Researcher: The target is a DUF2218 domain-containing protein.

Target sequence: MQSQATIPTALGSSYIKKLCKHYAHKIKVEYDDQQGTAYFAMGTCAMQAEAERLIFVIDAETSEAIGAIQHIMDEHFEQFAFREKLKIEWQAVEAE

Starting binder: PSEAELKAAKFTEALASIAKEFGDDEAAEEILNVGEDFLDGDDPVEDVVIMVYFIAIKRVPDPEAKERLKKVAKEMYPDEYEEFLNQ

Here is the predicted structure of the unmutated complex.
């Protein structure tokens, strides 16, 4: 199951690095200047920075796991993005 | 470390101490981690202070603890408090 968000920002690289550095205290992360992946216990969140947008993709087994990862991302991203006042708007990716 | 960095470290420790006083050791650890990760980095010290505060407020559920956190922020960083931290 997947959920996705696209956030209009030129600062996606900065947000990915902040999120991943913070998450690394408790979970495995892999990241560089343009992309990252956070490996939560209940699924994953992939992150991609493009010139004018930041893309998050959650992959998990259940709706409950998707919601838990969404909540974690909301709590951290929106706080780090306080100057741009950005919020994540998650969309379900329709699967077969 | 600059005077601004020393002040931010004291602020971070003060917020973590409040969380610990209310029995929330996990919140205290998260607060300290934000300070440790970012105060020596490329971010402006002001931005780190704001991130530390938001993490503390979000993680510490006790209403009395939240009021203590807000009081420290208002006393130590009144301009940032009025601009970003006023809910």
């Amino acid at each position: 199951m997947q959920s996705q968000a696209t956030i209009p920002t030129a600062l996606g690289s900065s947000y990915i690095k902040k999120l991943c550095k913070h998450y690394a205290h408790k979970i495995k992360v892999e990241y560089d200047d343009q992309q990252g992946t956070a490996y939560f216990a209940m699924g994953t969140c992939a992150m991609q920075a493009e010139a004018e947008r930041l893309i998050f993709v959650i992959d998990a087994e259940t709706s409950e796991a998707i919601g838990a990862i969404q909540h974690i991302m909301d709590e951290h991203f929106e706080q780090f993005a306080f100057r741009e006042k950005l919020k994540i708007e998650w969309q379900a990716v329709e699967a077969e | 470390p600059s005077e601004a960095e020393l002040k931010a470290a004291k602020f971070t420790e003060a917020l973590a101490s409040i969380a610990k006083e209310f029995g929330d050791d996990e919140a205290a650890e998260e607060i300290l981690n934000v300070g440790e990760d970012f105060l020596d980095g490329d971010d402006p010290v002001e931005d780190v202070v704001i991130m530390v505060y938001f993490i503390a407020i979000k993680r510490v559920p006790d209403p009395e603890a939240k009021e203590r956190l807000k009081k420290v922020a208002k006393e130590m960083y009144p301009d940032e408090y009025e601009e970003f931290l006023n809910q």

Modeller: All structures and binding effects here are computed predictions rather than measurements.

Researcher: What's the verdict on changing the binder's Ile50 to Tyr?

Modeller: Neutral, with predicted binding about unchanged. In helix 3, isoleucine rests against the target's Phe82. Tyrosine also reaches the neighbouring Arg83, to no evident benefit. The starting binder remains the parent, the best design so far.

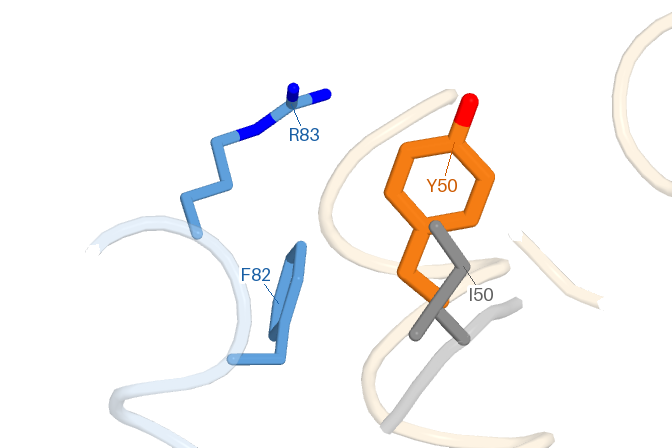
Ile50 to Tyr near target Phe82 and Arg83, with the old side chain gray, the new one orange and target residues blue. Each close-up shows one of several predicted models, with close polar atoms joined by dashes; some don't hold up in repeat predictions, and the text doesn't count them.

Researcher: Does Asp37 to Pro with Phe54 to Met improve binding?

Modeller: No, a large predicted regression. Asp37, in helix 2, hydrogen-bonds with target Lys21 and His25, while Phe54, in helix 3, lies against target Gln79 and Phe82. The variant cannot be placed reliably. Proline may distort the helix, but either change could be responsible.

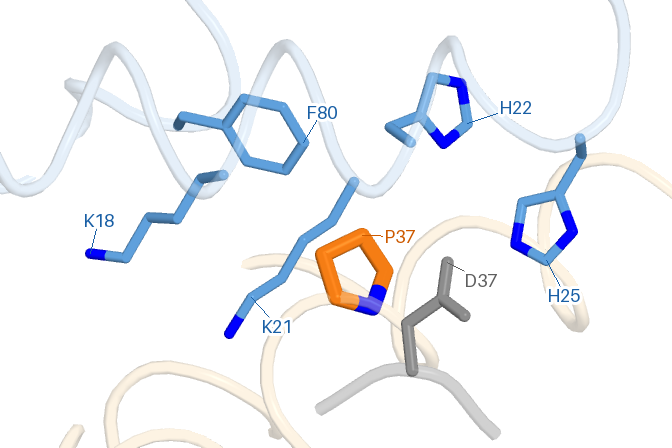
Asp37 to Pro, with target Lys21, His22 and His25.

Researcher: Is the Phe84 to Leu variant going to bind worse?

Modeller: No, about equally in the prediction, so the parent stays. This helix 5 position loses its contact with target Phe82, and binder Phe54 leaves target Gln79. Neither contact seems essential here.

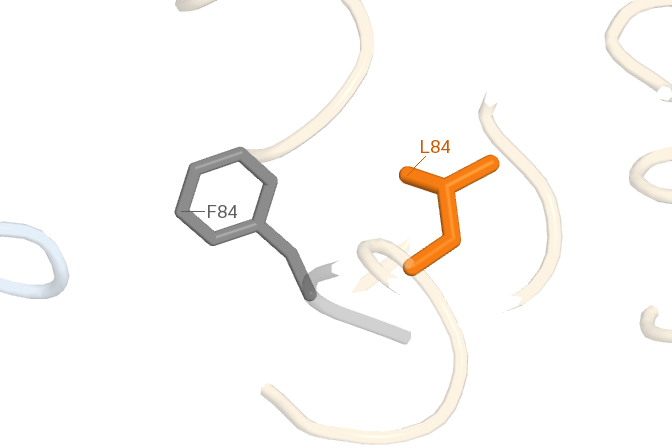
Phe84 to Leu, with the old binder overlaid on the new pose.

Researcher: What's the verdict on Phe38 to Gln with Met51 to Ser?

Modeller: Neutral for modelled binding, and not kept. Phe38 in helix 2 meets target Lys18 and Lys21, and Met51 in helix 3 meets target Lys18, Phe80 and Phe82. Their polar replacements only graze the surface. A new salt bridge from binder Asp40 to target Lys21 may compensate.

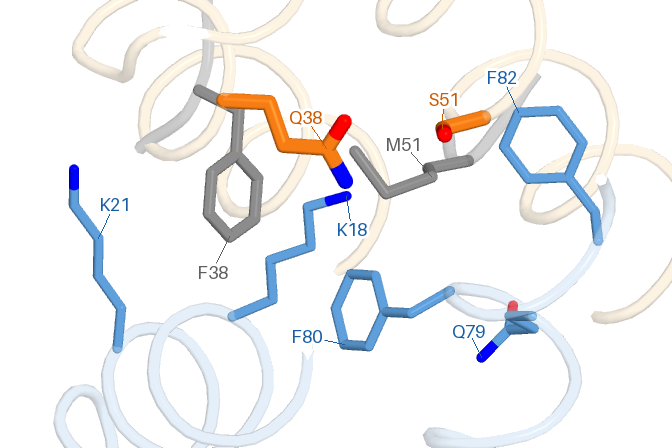
Met51 to Ser and Phe38 to Gln, with target Lys18, Lys21, Phe80 and Phe82.

Researcher: Is Asp37 to Gln with Met51 to Trp an improvement?

Modeller: No, a predicted regression, with no dependable binding arrangement. Glutamine may disturb the hydrogen bonds to target Lys21 and His25, or tryptophan may crowd target Phe80 and Phe82.

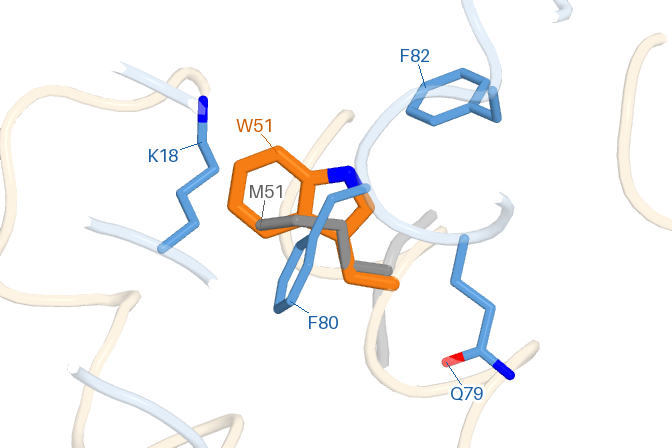
Met51 to Trp, with target Lys18, Gln79, Phe80 and Phe82.

Researcher: Will Tyr53 to Met with Phe54 to Tyr bind worse?

Modeller: No, far better by prediction, and this becomes the parent. Both sit in helix 3, where position 53 makes no consistent target contact before or after. Tyr54 keeps a ring against target Gln79 and Phe82 and also reaches Glu78, a polar neighbour that may suit its hydroxyl.

Binder Glu26 and Lys58 gain salt bridges to target Lys26 and Glu78 respectively, and binder Met51 gains a backbone hydrogen bond to target Gln79. Binder Glu46 and Phe84 lose their contacts. Neither change can take the credit alone.

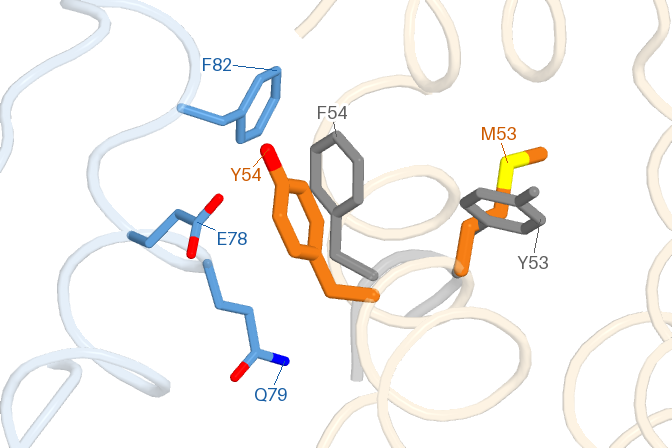
Phe54 to Tyr and Tyr53 to Met, with target Glu78, Gln79 and Phe82.

Researcher: What's the verdict on Glu30 to Asp with Asp47 to Gly?

Modeller: Unfavourable, with much weaker predicted binding. In the parent, Glu30 in helix 2 touches target His22, while Asp47 in helix 3 meets target Phe82 and pairs with Arg83. The variant's placement is uncertain. Losing that salt bridge is one plausible cause.

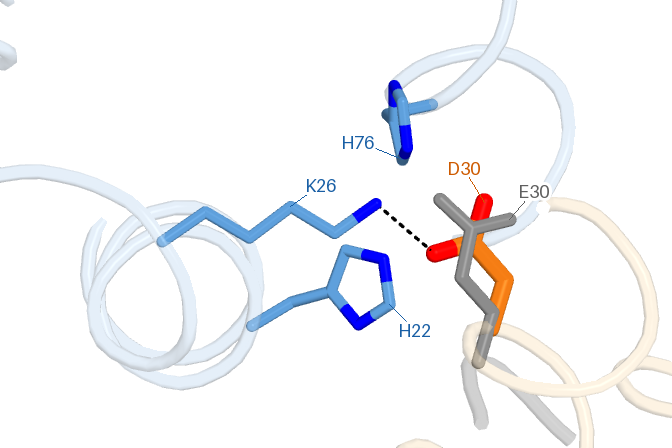
Glu30 to Asp, with target His22, Lys26 and His76.

Researcher: Does Asp37 to Asn improve binding?

Modeller: No, a large computed regression. Asparagine still hydrogen-bonds with target Lys21 but loses His25, and new hydrogen bonds from binder Asn33 to target His22 and His25 don't make up for it. Since the size hardly changes, aspartate's negative charge probably matters beside this lysine and histidine.

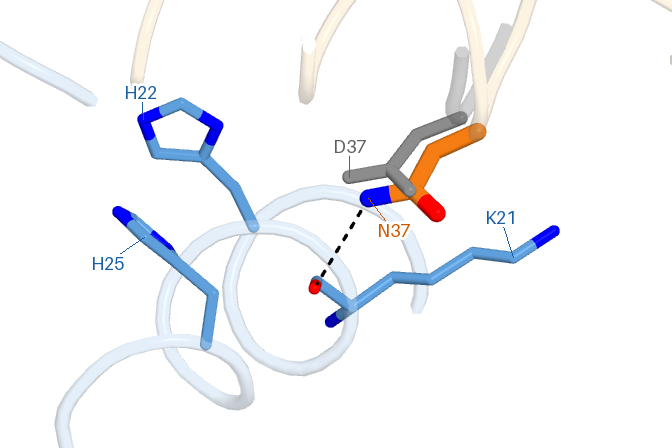
Asp37 to Asn, with target Lys21, His22 and His25.

Researcher: Is Arg59 to His with Gln87 to Tyr going to bind worse?

Modeller: Yes, far worse in the model. In helix 3, His59 still touches target Glu75 but lacks arginine's hydrogen bonds to target His76 and Gln79, perhaps for want of reach. Binder Tyr54 also loses target Glu78 and Phe82. At the binder's tail, Tyr87 keeps target Phe82 and adds Arg83 and Lys85, without rescuing the pair.

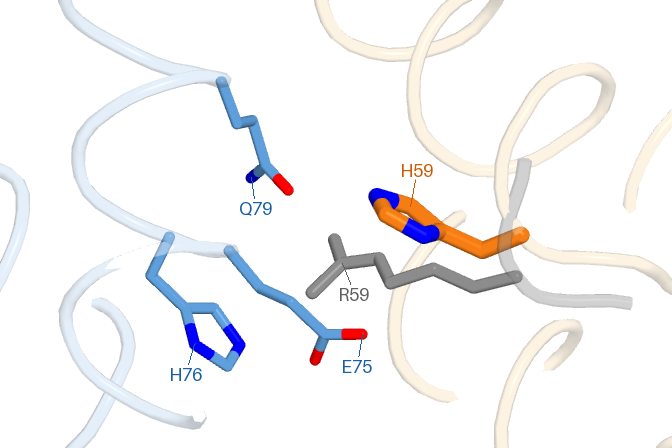
Arg59 to His, with target Glu75, His76 and Gln79.

Researcher: What's the verdict on Asn86 to Thr?

Modeller: Unfavourable, with much weaker binding expected. Asn86, in helix 5, only brushes target Lys85, and threonine makes no lasting contact. Binder Met51 loses target Phe82, but the contacts don't readily explain so large a drop.

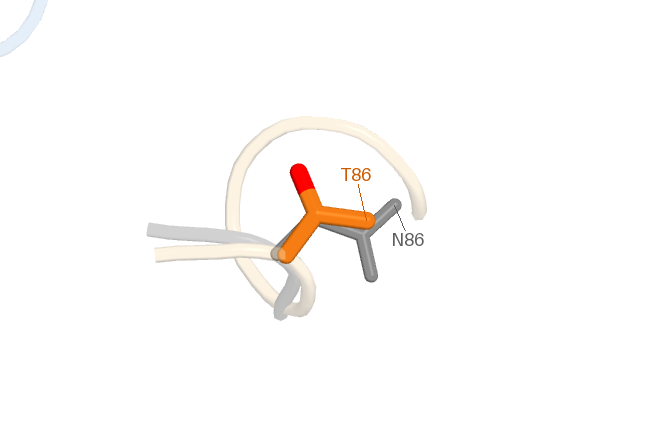
Asn86 to Thr, with no target residue near enough to show.

Researcher: Is Asp37 to Gln on its own an improvement?

Modeller: No, a large predicted regression, leaving no trustworthy pose. Glutamine is longer than aspartate and, like asparagine, uncharged. This again suggests that target Lys21 and His25 prefer a short acidic partner.

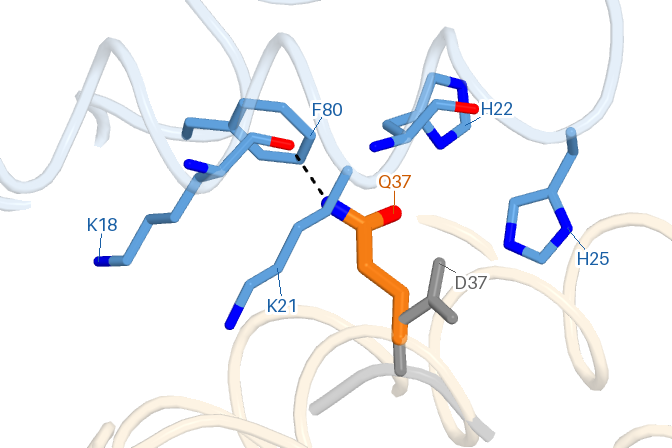
Asp37 to Gln, with target Lys21, His22 and His25.

Researcher: Will Asp47 to Met with Lys58 to Asn bind worse?

Modeller: Yes, far worse by prediction, and the binder's position becomes uncertain. These helix 3 changes remove the charges that pair with target Arg83 and Glu78 respectively. Either salt bridge may matter, but this round cannot separate them.

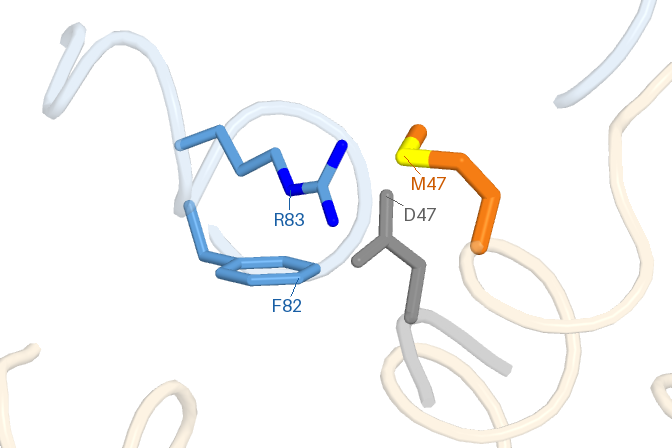
Asp47 to Met, with target Phe82 and Arg83.

Researcher: What's the verdict on Asn33 to Asp?

Modeller: Unfavourable, with weaker modelled binding. Both side chains lean on target His25 from helix 2, so the contacts offer no explanation. Another negative charge one turn from binder Asp37 may be unwelcome.

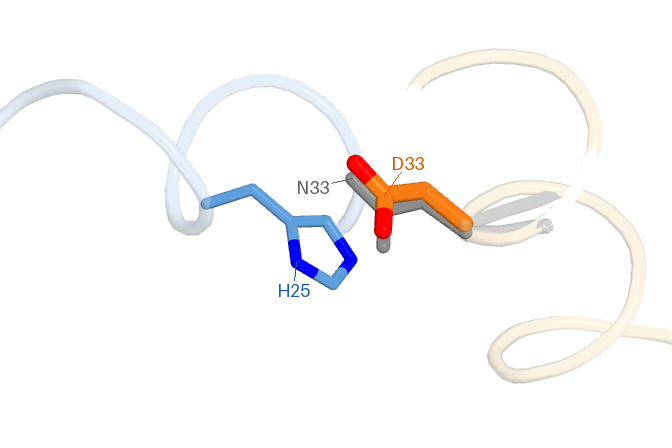
Asn33 to Asp, with target His25.

Researcher: Does Ile55 to Gly improve binding?

Modeller: Yes, a predicted improvement, and it becomes the parent. Either residue only skims target Gln79 from helix 3. However, binder Arg59 trades its hydrogen bond to target His76 for a salt bridge with target Glu75. Removing bulk may let that arginine settle more favourably.

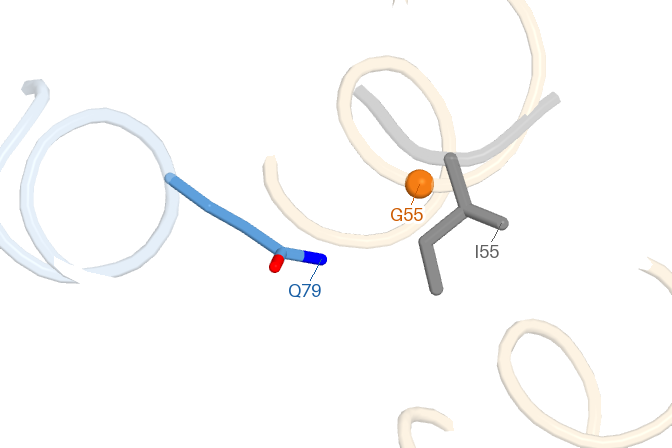
Ile55 to Gly, with target Gln79.

Researcher: Is Glu30 to Tyr with Arg59 to His going to bind worse?

Modeller: Yes, far worse as modelled. Position 30 swaps a salt bridge with target Lys26 for contact with target His22 and hydrogen bonds to target His76 and Gln79. His59 loses arginine's bonds to target Glu75 and Gln79, and binder Lys58 loses target Glu78. The missing charge pairs may outweigh tyrosine's gains.

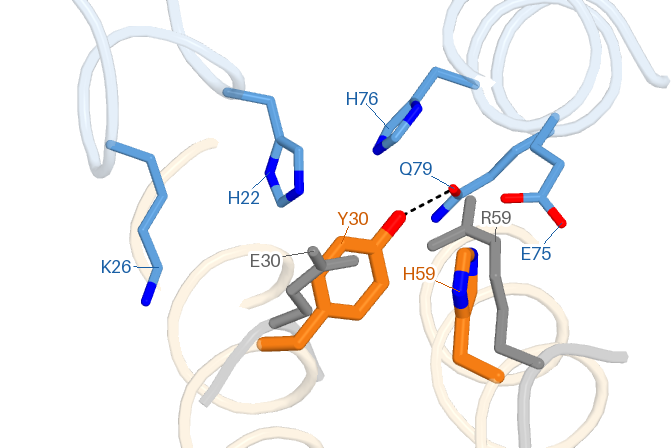
Glu30 to Tyr and Arg59 to His, with target His22, Lys26, Glu75, His76 and Gln79.

Researcher: What's the verdict on Asp47 to Arg with Gln87 to Glu?

Modeller: Unfavourable, with weaker predicted binding. Arg47 gives up the salt bridge to target Arg83. It bonds instead with target Glu84 and the Phe80 backbone, but lies near target Lys18, which probably repels it. Position 87 keeps touching target Phe82, though its new charge could also contribute.

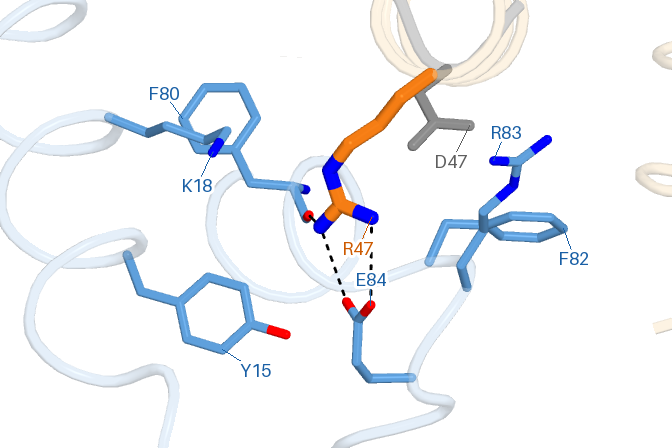
Asp47 to Arg, with target Lys18, Phe80, Arg83 and Glu84.

Researcher: Is Glu30 to Asp with Arg59 to Val an improvement?

Modeller: No, computed binding is neither better nor worse, so the parent stays. The salt bridges to target Lys26 and Glu75 go, as does the hydrogen bond to target Gln79, though valine still touches Glu75. The contacts don't explain this tolerance, which cautions against blaming the histidine variants simply on lost arginine bonds.

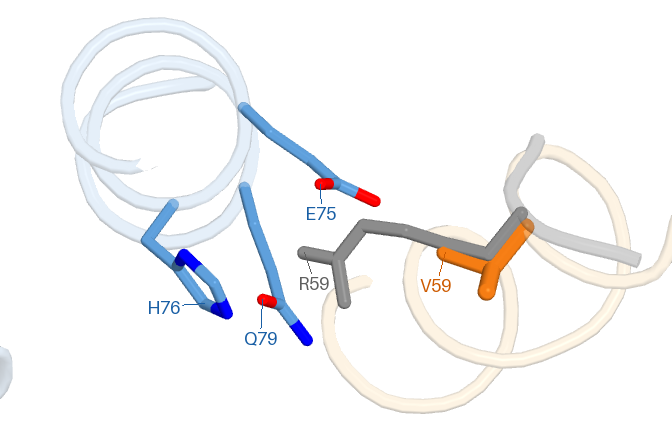
Arg59 to Val, with target Glu75, His76 and Gln79.

Researcher: Will Glu30 to Ala with Asp40 to Gly bind worse?

Modeller: No, better in the prediction, and both are kept. Ala30 gives up the salt bridge to target Lys26 and just grazes target His22. Position 40, in a binder loop, has no stable target contact either way. The contacts don't account for the gain.

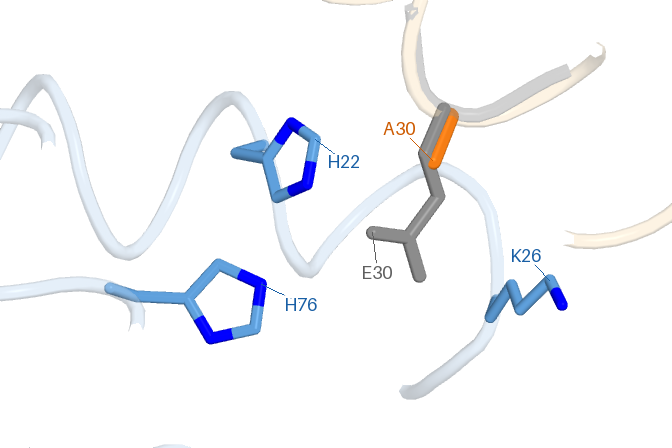
Glu30 to Ala, with target His22, Lys26 and His76.

Researcher: Which design is best overall?

Modeller: That one, predicted to bind far better than the start. It carries Glu30 to Ala, Asp40 to Gly, Tyr53 to Met, Phe54 to Tyr and Ile55 to Gly.

Final binder: PSEAELKAAKFTEALASIAKEFGDDEAAEAILNVGEDFLGGDDPVEDVVIMVMYGAIKRVPDPEAKERLKKVAKEMYPDEYEEFLNQ

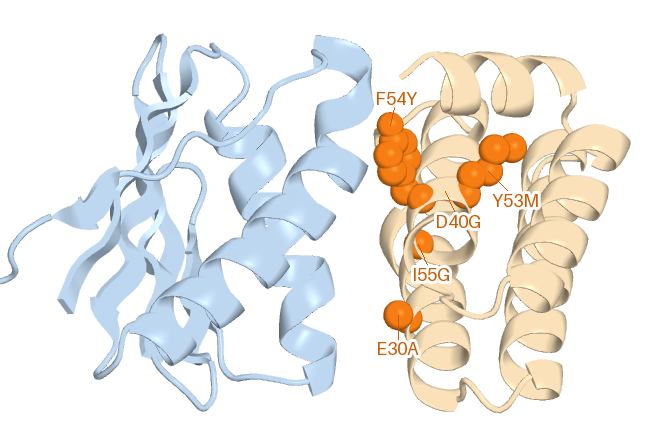
The final complex, with the target pale blue, the binder pale orange and side chains that differ from the start as orange spheres.

Researcher: What does this target want from a binder?

Modeller: On binder helix 2, the predictions favour a short acid, Asp37, against target Lys21 and His25, with a neutral Asn33 alongside. On helix 3, they favour Tyr54 against target Glu78, Gln79 and Phe82, tested only together with Met53. The binder's nonpolar Ile50 and Met51 also cover target Phe82, and its Phe38 meets target Lys18 and Phe80, though these three tolerate some substitutions.

Complementary charges surround that patch. Binder Asp43 pairs with target Lys18, binder Asp47 and Glu83 with target Arg83, binder Lys58 with target Glu78, and binder Arg59 with target Glu75. Small residues are favoured at binder position 55, and at 30 and 40 as a pair.

The predictions argue against replacing the binder's Asp37, or putting aspartate at 33 or threonine at 86. Variants lacking Asp47 or carrying His59 also fare poorly, though always alongside another change. Extra contacts alone don't guarantee better predicted binding.